# An antibody interface on the polymeric immunoglobulin receptor

A target lysine, faced by a cluster of antibody aspartates, stands out at this site. It belongs to an Ig-like V-type domain of the polymeric immunoglobulin receptor from the donkey, Equus asinus.

Target: GGKVSISCPFTSANLPNVKSVCKQIADKHCVRVIDSAGYKEPSYEGRAKLIIQGTTQTEFFFIIDQLQVEDDGKYVCQAGDDSSGDKSNVDLHV

Starting antibody Fv: VH: QVQLVQSGAEVKKPGASVKVSCKASGYSFTNYFIHWVRQAPGQGLEWMGYIDPEDGDTKYNEKFKGKATMTSDTSASTAYMELSSLRSDDTAVYYCARRSPPSYDLAYWGQGTTVTVSS VL: DIVMTQSPSTLSASVGDRVTITCKASQSISKKLAWYQQKPGKAPKLLISDATTLQSGVPSRFSGSGSGTEFTLTISSLQPDDFATYFCQQTYSFPFTFGQGTKLEIK

Modelled complex:
């Protein structure tokens, strides 16, 4: 039932680019959770948010509220699309 | 099926304001942003910005900051865009639209609302 | 802002022709490019997403290609229903800019 804030750093080249977070469910399969172009996976509805601070900050935040056991796992933050963007990994233990 | 139904055409004088509505159906309104796109007569398309209906968060194309104000009413599954201090060059068709995952591209469009600004 | 430049601005063609419309981005947008068709008085219709993915219900004579900065929309055998204006749009970087459009007219 708690709340977590995940910091997702990126390089300044990706400041205007779409940000996303996916949850890794297999070595090569990451399922989209949320992005800055308006997607939110239904199981995260009402409890997940991206915080993108202005046009000069090279860090965005992924917020999960009302933590559930199913939220446990590895998340990949990304700035810029797909394989060429800036990526960071976060292990979330619930 | 996903539908976006917009309010009807508006004729306004310079200096007035107008509020265009976009009623969504066929999906959970708070799961997707509503994007707004403008098309002046005989011209191309311009992305104006979006609203996140879940919390009212917005992002504007810089060109339209101060001109457009986007809001939503989750109980009515309706997004709104208000245009203030209207000028003749605000004459355009205004569309609301929604993406279809996994792409970011706008798959669902309202029918458009024509706003005409004339003396 | 990423500038999207379409060519040509106007294209005259006959039924049965193969036509190609080009869209260039001012910087790499990966494959984050959409193609829309718009007829007078109607909302745009999404034809192709992510440069190459044909939308459901769109005839197979439409195809898209490209990645990075250069993209094409091809109609392999032009039909009467295809005379319209075509727009590209990048969805890699905000603001999500459109090309200026290509009007496809009957010759």
């Amino acid at each position: 039932g708690g709340k977590v804030s995940i910091s997702c750093p990126f390089t300044s080249a990706n400041l205007p680019n779409v940000k996303s977070v996916c949850k890794q469910i297999a070595d090569k399969h990451c399922v989209r959770v949320i992005d800055s172009a308006g997607y939110k996976e239904p199981s995260y509805e009402g409890r997940a948010k991206l915080i993108i601070q202005g046009t000069t900050q090279t860090e965005f935040f992924f917020i999960i509220d009302q933590l559930q056991v199913e939220d446990d796992g590895k998340y990949v933050c990304q700035a810029g699309d797909d394989s060429s963007g800036d990526k960071s990994n976060v292990d979330l233990h619930v | 099926q996903v539908q976006l139904v917009q309010s009807g055409a508006e004729v306004k004088k310079p200096g007035a304001s107008v509020k265009v509505s976009c009623k969504a159906s066929g999906y959970s309104f708070t799961n997707y942003f509503i994007h707004w796109v403008r098309q002046a007569p005989g011209q191309g398309l311009e992305w104006m910005g979006y609203i996140d209906p879940e919390d009212g968060d917005t992002k504007y194309n810089e060109k339209f900051k101060g001109k457009a104000t986007m809001t939503s009413d989750t109980s009515a599954s309706t997004a709104y865009m208000e245009l203030s201090s209207l000028r003749s060059d605000d004459t355009a068709v205004y569309y609301c639209a929604r993406r279809s995952p996994p792409s970011y591209d706008l798959a669902y469009w309202g029918q458009g609302t024509t706003v005409t600004v004339s003396s | 802002d990423i500038v999207m430049t379409q060519s040509p601005s106007t294209l005259s063609a006959s039924v049965g022709d193969r036509v190609t419309i080009t869209c260039k981005a001012s910087q790499s947008i990966s494959k984050k490019l959409a193609w829309y068709q718009q007829k007078p008085g109607k909302a745009p219709k999404l034809l192709i997403s992510d440069a190459t993915t044909l939308q459901s219900g769109v005839p197979s004579r439409f195809s898209g290609s490209g990645s990075g900065t250069e993209f094409t929309l091809t109609i392999s055998s032009l039909q009467p229903d295809d005379f319209a204006t075509y727009f590209c749009q990048q969805t890699y970087s905000f603001p999500f800019t459109f090309g200026q459009g290509t009007k496809l007219e009957i010759k």

Every structure and outcome here comes from computation, not from an assay. Numbering is sequential along each chain. Each step modifies the reference, meaning the best design so far.

## The acidic loop and the aromatic centre

How do heavy-chain p.Asp52Thr and p.Glu54Asn change binding? They sharply erode predicted binding. In CDR-H2, Asp52 forms a salt bridge with target Lys49, while Glu54 pairs with target Lys40 and hydrogen-bonds to the backbone of target Gly46. The variant has no reliable pose, plausibly because neutral side chains complement these lysines poorly.

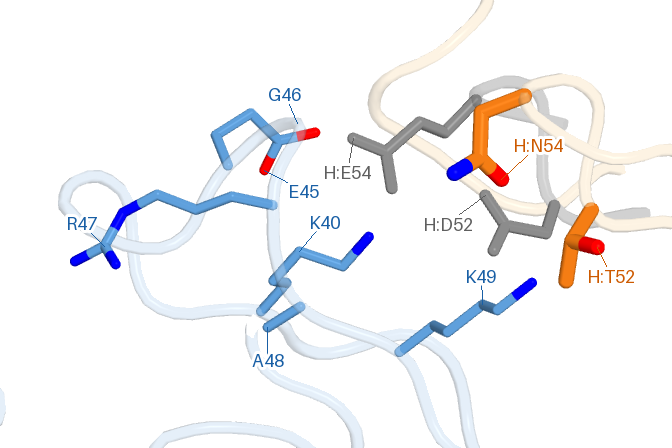
Heavy-chain p.Asp52Thr and p.Glu54Asn, with old side chains gray, new ones orange, and target residues including Lys40 and Lys49 blue. Only one of the repeated predictions is pictured each time, with dashes for its possible hydrogen bonds; only those that persist from model to model count as bonds in the text.

With heavy-chain p.Tyr104Phe and light-chain p.Tyr92Phe, would binding get stronger? No, it is predicted to weaken greatly. Heavy-chain Tyr104 rests against target Val18, Asp35 and Ala37 and hydrogen-bonds to Arg32; light-chain Tyr92 lies against target Asn17, Gly80 and Asp81. Only the hydroxyls go, yet the pose becomes uncertain, suggesting that at least one matters.

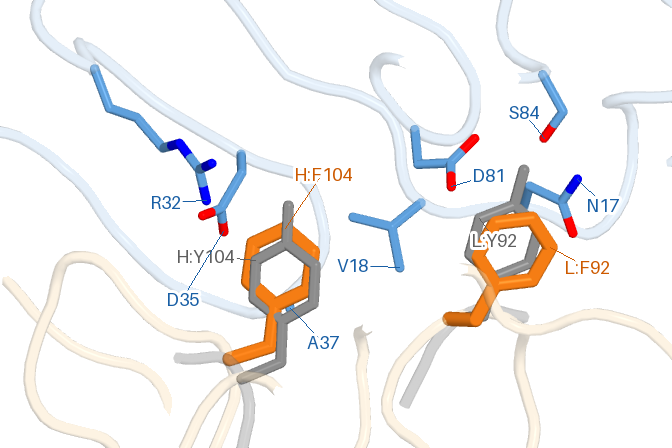
Heavy-chain p.Tyr104Phe and light-chain p.Tyr92Phe, with target Arg32, Asp35 and Asp81.

Would binding suffer from heavy-chain p.Asn31Tyr and light-chain p.Ser93Leu? Yes, predicted binding suffers badly. Heavy-chain Asn31 touches target Glu45, and light-chain Ser93 hydrogen-bonds to target Asn17 and the Pro16 backbone. No convincing complex emerges, perhaps because bulkier, greasier residues fit these polar spots poorly.

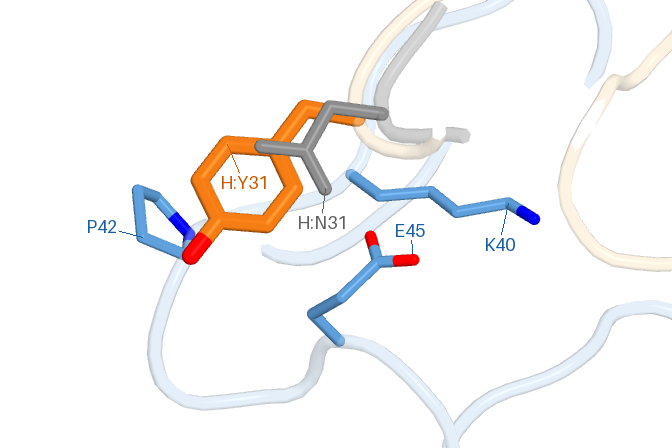
Heavy-chain p.Asn31Tyr, with target Lys40, Pro42 and Glu45.

What do heavy-chain p.Phe33Tyr and p.Arg99Trp do to binding? Modelled binding falls steeply. Phe33 in CDR-H1 covers target Ala37 and Gly38, while Arg99 in CDR-H3 pairs with target Asp35. Tryptophan cannot supply that charge, but with the pose unresolved, neither substitution can be blamed alone.

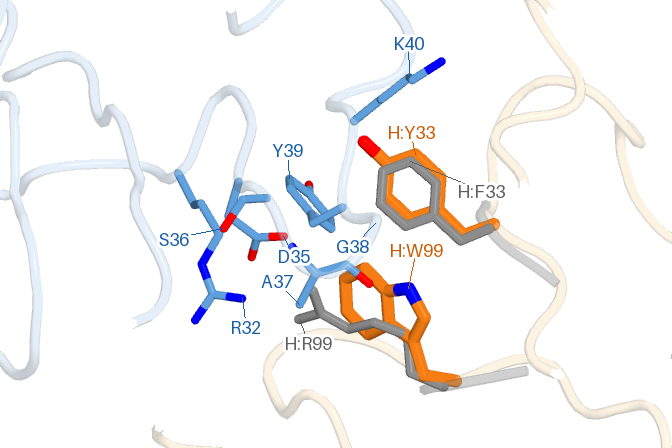
Heavy-chain p.Phe33Tyr and p.Arg99Trp, with target Asp35, Ala37 and Gly38.

Would heavy-chain p.Tyr50Ser with light-chain p.Ser93Tyr strengthen binding? No, it is expected to be far weaker. Heavy-chain Tyr50 hydrogen-bonds to the backbone of target Ser36, which serine may be too short to reach. The new light-chain tyrosine might also crowd target Pro16 and Asn17, though no dependable structure confirms either idea.

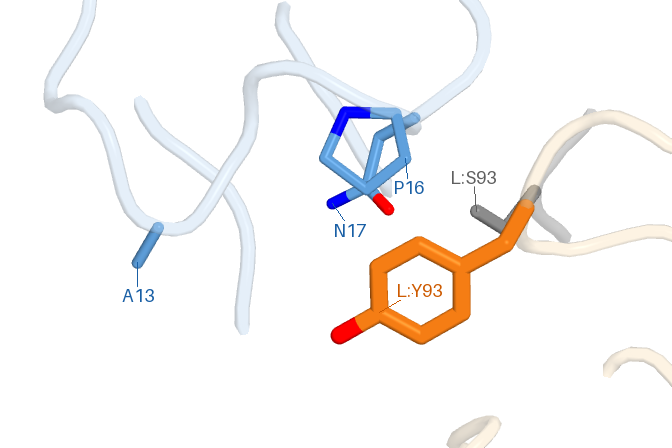
Light-chain p.Ser93Tyr, with target Ala13, Pro16 and Asn17.

## CDR-H3 and its neighbouring loops

If we make heavy-chain p.Pro101Leu and p.Tyr104Met, does binding suffer? Yes, the predicted loss is large. Heavy-chain Pro101 has no lasting target contact, whereas replacing Tyr104 removes both a packing ring and a hydrogen-bond partner for target Arg32. That may be why the binder cannot be placed with confidence.

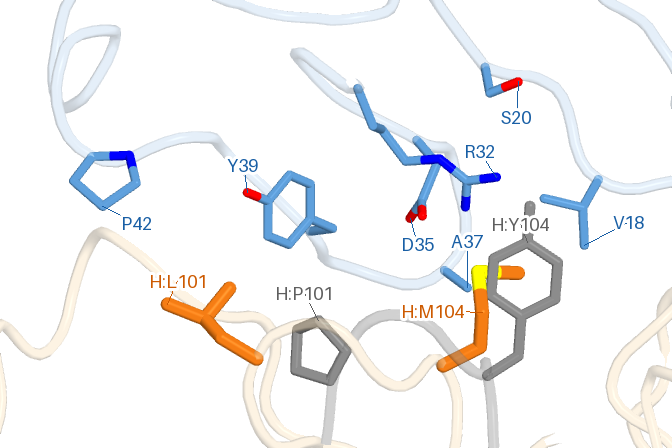
Heavy-chain p.Pro101Leu and p.Tyr104Met, with target Val18, Arg32 and Tyr39.

How does binding respond to heavy-chain p.Glu54Leu and light-chain p.Phe94Asn? It erodes severely in the prediction. Leucine cannot form the salt bridge to target Lys40, and asparagine lacks the ring that covers target Val18, Ser36 and Ala37. Either loss could explain the unsettled pose.

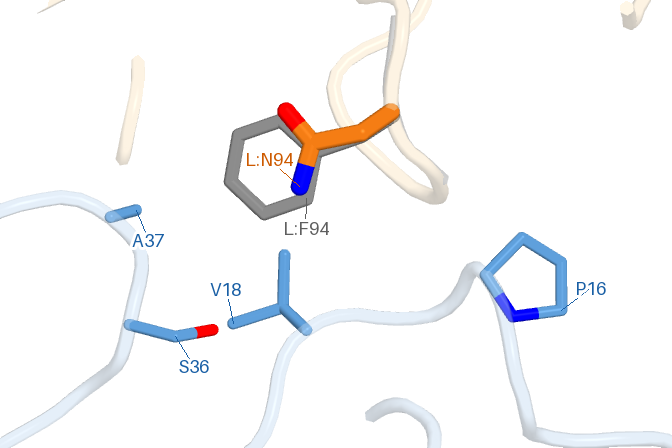
Light-chain p.Phe94Asn laid onto the earlier design's pose, with target Val18, Ser36 and Ala37.

If the binder carries heavy-chain p.Arg99Lys and p.Pro101Gly, does binding get stronger? Yes, it is predicted to strengthen. Heavy-chain Lys99 keeps the positive charge but only grazes target Asp35, arginine's salt-bridge partner, and Ala37. Heavy-chain Gly101 brushes target Tyr39, and heavy-chain Pro102 now settles against that ring. A more flexible loop may allow this, although the substitutions are not tested separately. Both enter the reference.

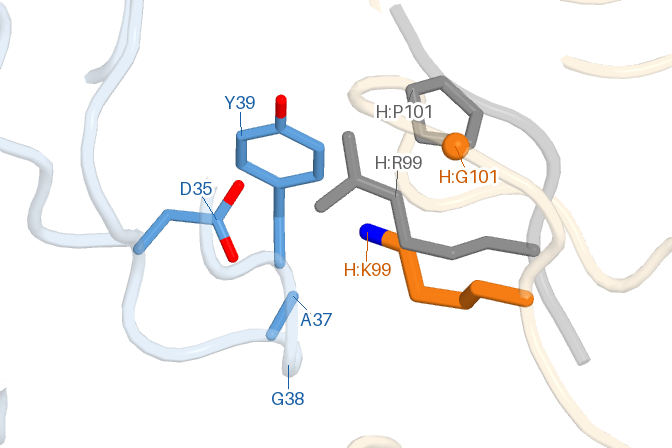
Heavy-chain p.Arg99Lys and p.Pro101Gly, with target Asp35, Ala37 and Tyr39.

Would heavy-chain p.Asp52Glu and p.Asp55Lys hurt binding? Yes, computed binding suffers greatly. Both aspartates pair with target Lys49, and neither replacement holds a steady contact. Lysine probably repels that partner, while glutamate may be too long despite keeping the charge. Farther away, heavy-chain Tyr104 loses its contacts with target Val18, Arg32 and Asp35.

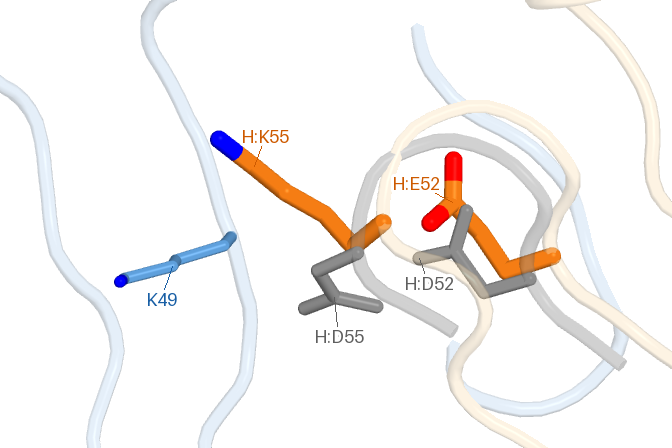
Heavy-chain p.Asp52Glu and p.Asp55Lys, with target Lys49.

What happens to binding with heavy-chain p.Pro102Ala and p.Ser103Thr? It gets a predicted boost. Where proline leans on target Tyr39, heavy-chain Ala102 meets target Arg32 and hydrogen-bonds to it through its own backbone. Heavy-chain Tyr32 takes up contact with target Tyr39, while heavy-chain position 103 stays unengaged. Removing proline's constraint may let the loop resettle, but threonine could contribute. Both substitutions are carried forward.

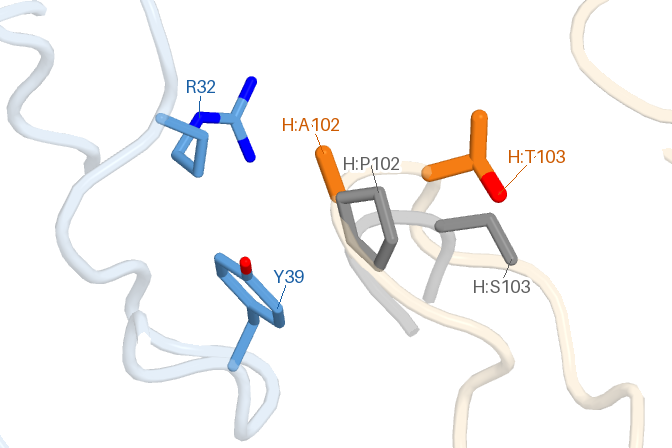
Heavy-chain p.Pro102Ala and p.Ser103Thr, with target Arg32 and Tyr39.

Does binding strengthen with heavy-chain p.Ala102Phe and light-chain p.Tyr92Asn? No, modelled binding weakens drastically. Phenylalanine may be too large for alanine's place beside target Arg32, and asparagine offers less surface to target Asn17, Gly80 and Asp81. No trustworthy pose distinguishes these possibilities.

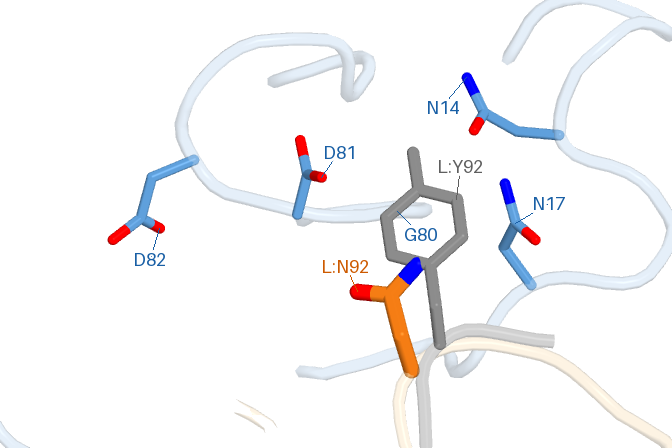
Light-chain p.Tyr92Asn, with target Asn17, Gly80 and Asp81.

## The central patch and its rim

Would binding suffer with heavy-chain p.Phe33Tyr and light-chain p.Phe96Trp? No, it is predicted to improve. Heavy-chain Tyr33 preserves the packing against target Ala37 and Gly38 and the backbone hydrogen bond to Gly38. Light-chain Trp96 keeps contact with target Ala37 but gives up Val18. The benefit may be indirect, as heavy-chain Ala102 and Tyr104 gain packing against target Tyr39 and Arg32, respectively.

This pair joins the reference. Since heavy-chain Tyr33 is tolerated here, Trp99 looks the likelier culprit in their earlier shared step, although the surrounding sequence differs.

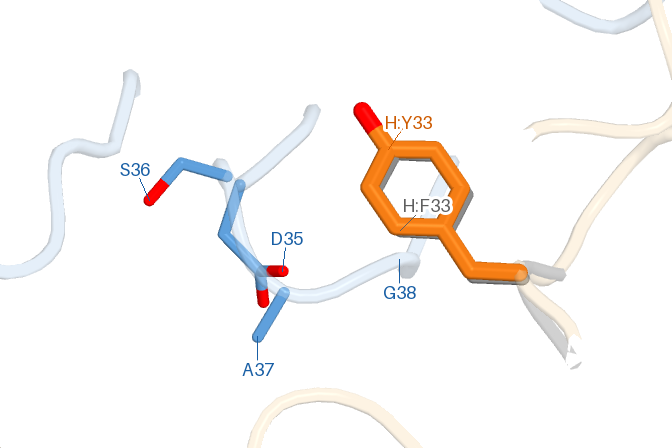
Heavy-chain p.Phe33Tyr, with target Asp35, Ser36, Ala37 and Gly38.

How do heavy-chain p.Ser28Lys and p.Asn31Asp affect binding? They erode predicted binding heavily. Heavy-chain Lys28 turns serine's hydrogen bond with target Glu45 into a salt bridge. However, heavy-chain Asp31 brings a negative charge beside that same glutamate and loses asparagine's backbone hydrogen bond with target Lys40. These costs apparently outweigh the new attraction.

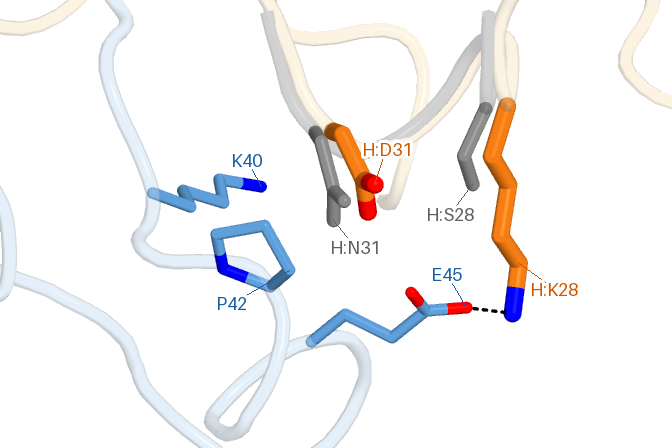
Heavy-chain p.Ser28Lys and p.Asn31Asp, with target Lys40, Pro42 and Glu45.

Would heavy-chain p.Gly101Phe and p.Ala102Ile tighten binding? No, it is expected to weaken markedly. The glycine skims target Asp35 and Tyr39, and the alanine nestles against target Arg32 and Tyr39. The variant finds no clear placement, suggesting little room for bulk here.

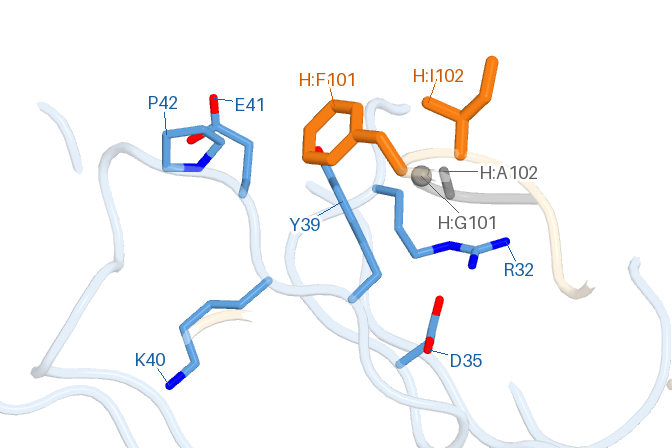
Heavy-chain p.Gly101Phe and p.Ala102Ile laid onto the earlier design's pose, with target Arg32, Asp35 and Tyr39.

Does binding suffer under light-chain p.Ser30Arg and p.Thr91Asp? Yes, the computed drop is large. Light-chain Ser30 hydrogen-bonds to target Asp81, and light-chain Thr91 lightly contacts target Val18. Arginine might overshoot its acidic partner, or aspartate might be costly beside a nonpolar valine. The pose is too uncertain to say.

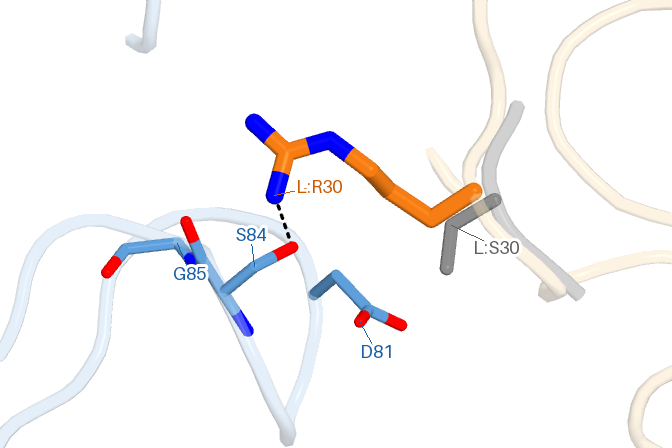
Light-chain p.Ser30Arg, with target Asp81, Ser84 and Gly85.

How do heavy-chain p.Thr30Asn and light-chain p.Phe94Leu alter binding? Predicted binding falls sharply. Heavy-chain Thr30 only grazes target Lys40 and Glu45, whereas light-chain Phe94 lies across target Val18, Ser36 and Ala37. Leucine may be a poor stand-in for a flat ring, but this step gives no firm structure and isolates neither substitution.

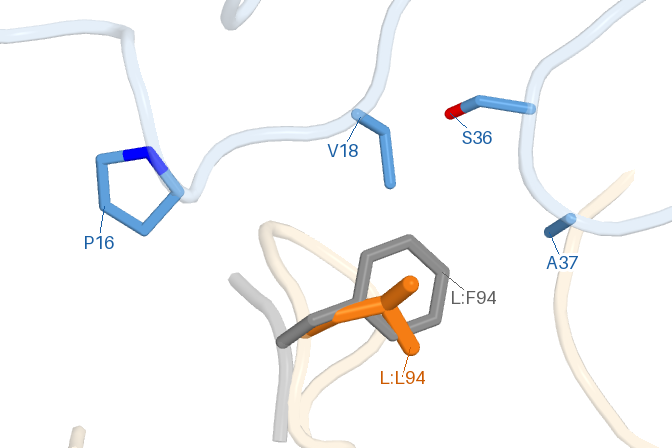
Light-chain p.Phe94Leu laid onto the earlier design's pose, with target Pro16, Val18 and Ala37.

## The whole interface

The best design carries heavy-chain p.Phe33Tyr, p.Arg99Lys, p.Pro101Gly, p.Pro102Ala and p.Ser103Thr, plus light-chain p.Phe96Trp. It is predicted to bind far better than the starting antibody, with a confidently modelled interface.

Final design: VH: QVQLVQSGAEVKKPGASVKVSCKASGYSFTNYYIHWVRQAPGQGLEWMGYIDPEDGDTKYNEKFKGKATMTSDTSASTAYMELSSLRSDDTAVYYCARKSGATYDLAYWGQGTTVTVSS VL: DIVMTQSPSTLSASVGDRVTITCKASQSISKKLAWYQQKPGKAPKLLISDATTLQSGVPSRFSGSGSGTEFTLTISSLQPDDFATYFCQQTYSFPWTFGQGTKLEIK

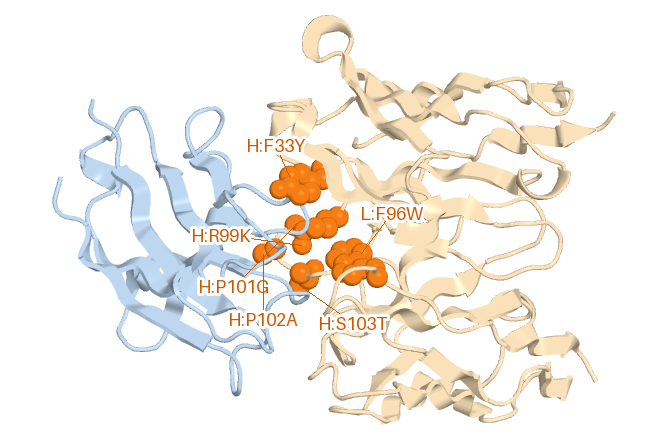
The final complex, with the target pale blue, the binder pale orange, and side chains that differ from the start as orange spheres.

So what does this target want? The predictions favor acids facing its lysines: heavy-chain Asp52, Asp55 and Asp57 around target Lys49, and heavy-chain Glu54 at target Lys40. They also favor a positive charge at heavy-chain 99, where lysine pairs with target Asp35 in the final model, despite lying near target Arg32.

Over target Val18, Ala37 and Gly38, they favor aromatic rings: heavy-chain Tyr33 and Tyr104, and light-chain Phe94 and Trp96. Heavy-chain Tyr50 and light-chain Tyr92 flank these with hydrogen bonds. Near target Arg32 and Tyr39, the preference is for small residues such as heavy-chain Gly101 and Ala102. The rim suits compact, neutral polar ones: heavy-chain Ser28 and Asn31, and light-chain Ser30 and Ser93.

The predictions argue against neutralizing or reversing the acidic loop's charges, removing central rings, crowding heavy-chain 101 and 102, or placing an acid beside target Glu45. Because every step changes a pair of residues, these preferences are firmer for the combinations than for any single position.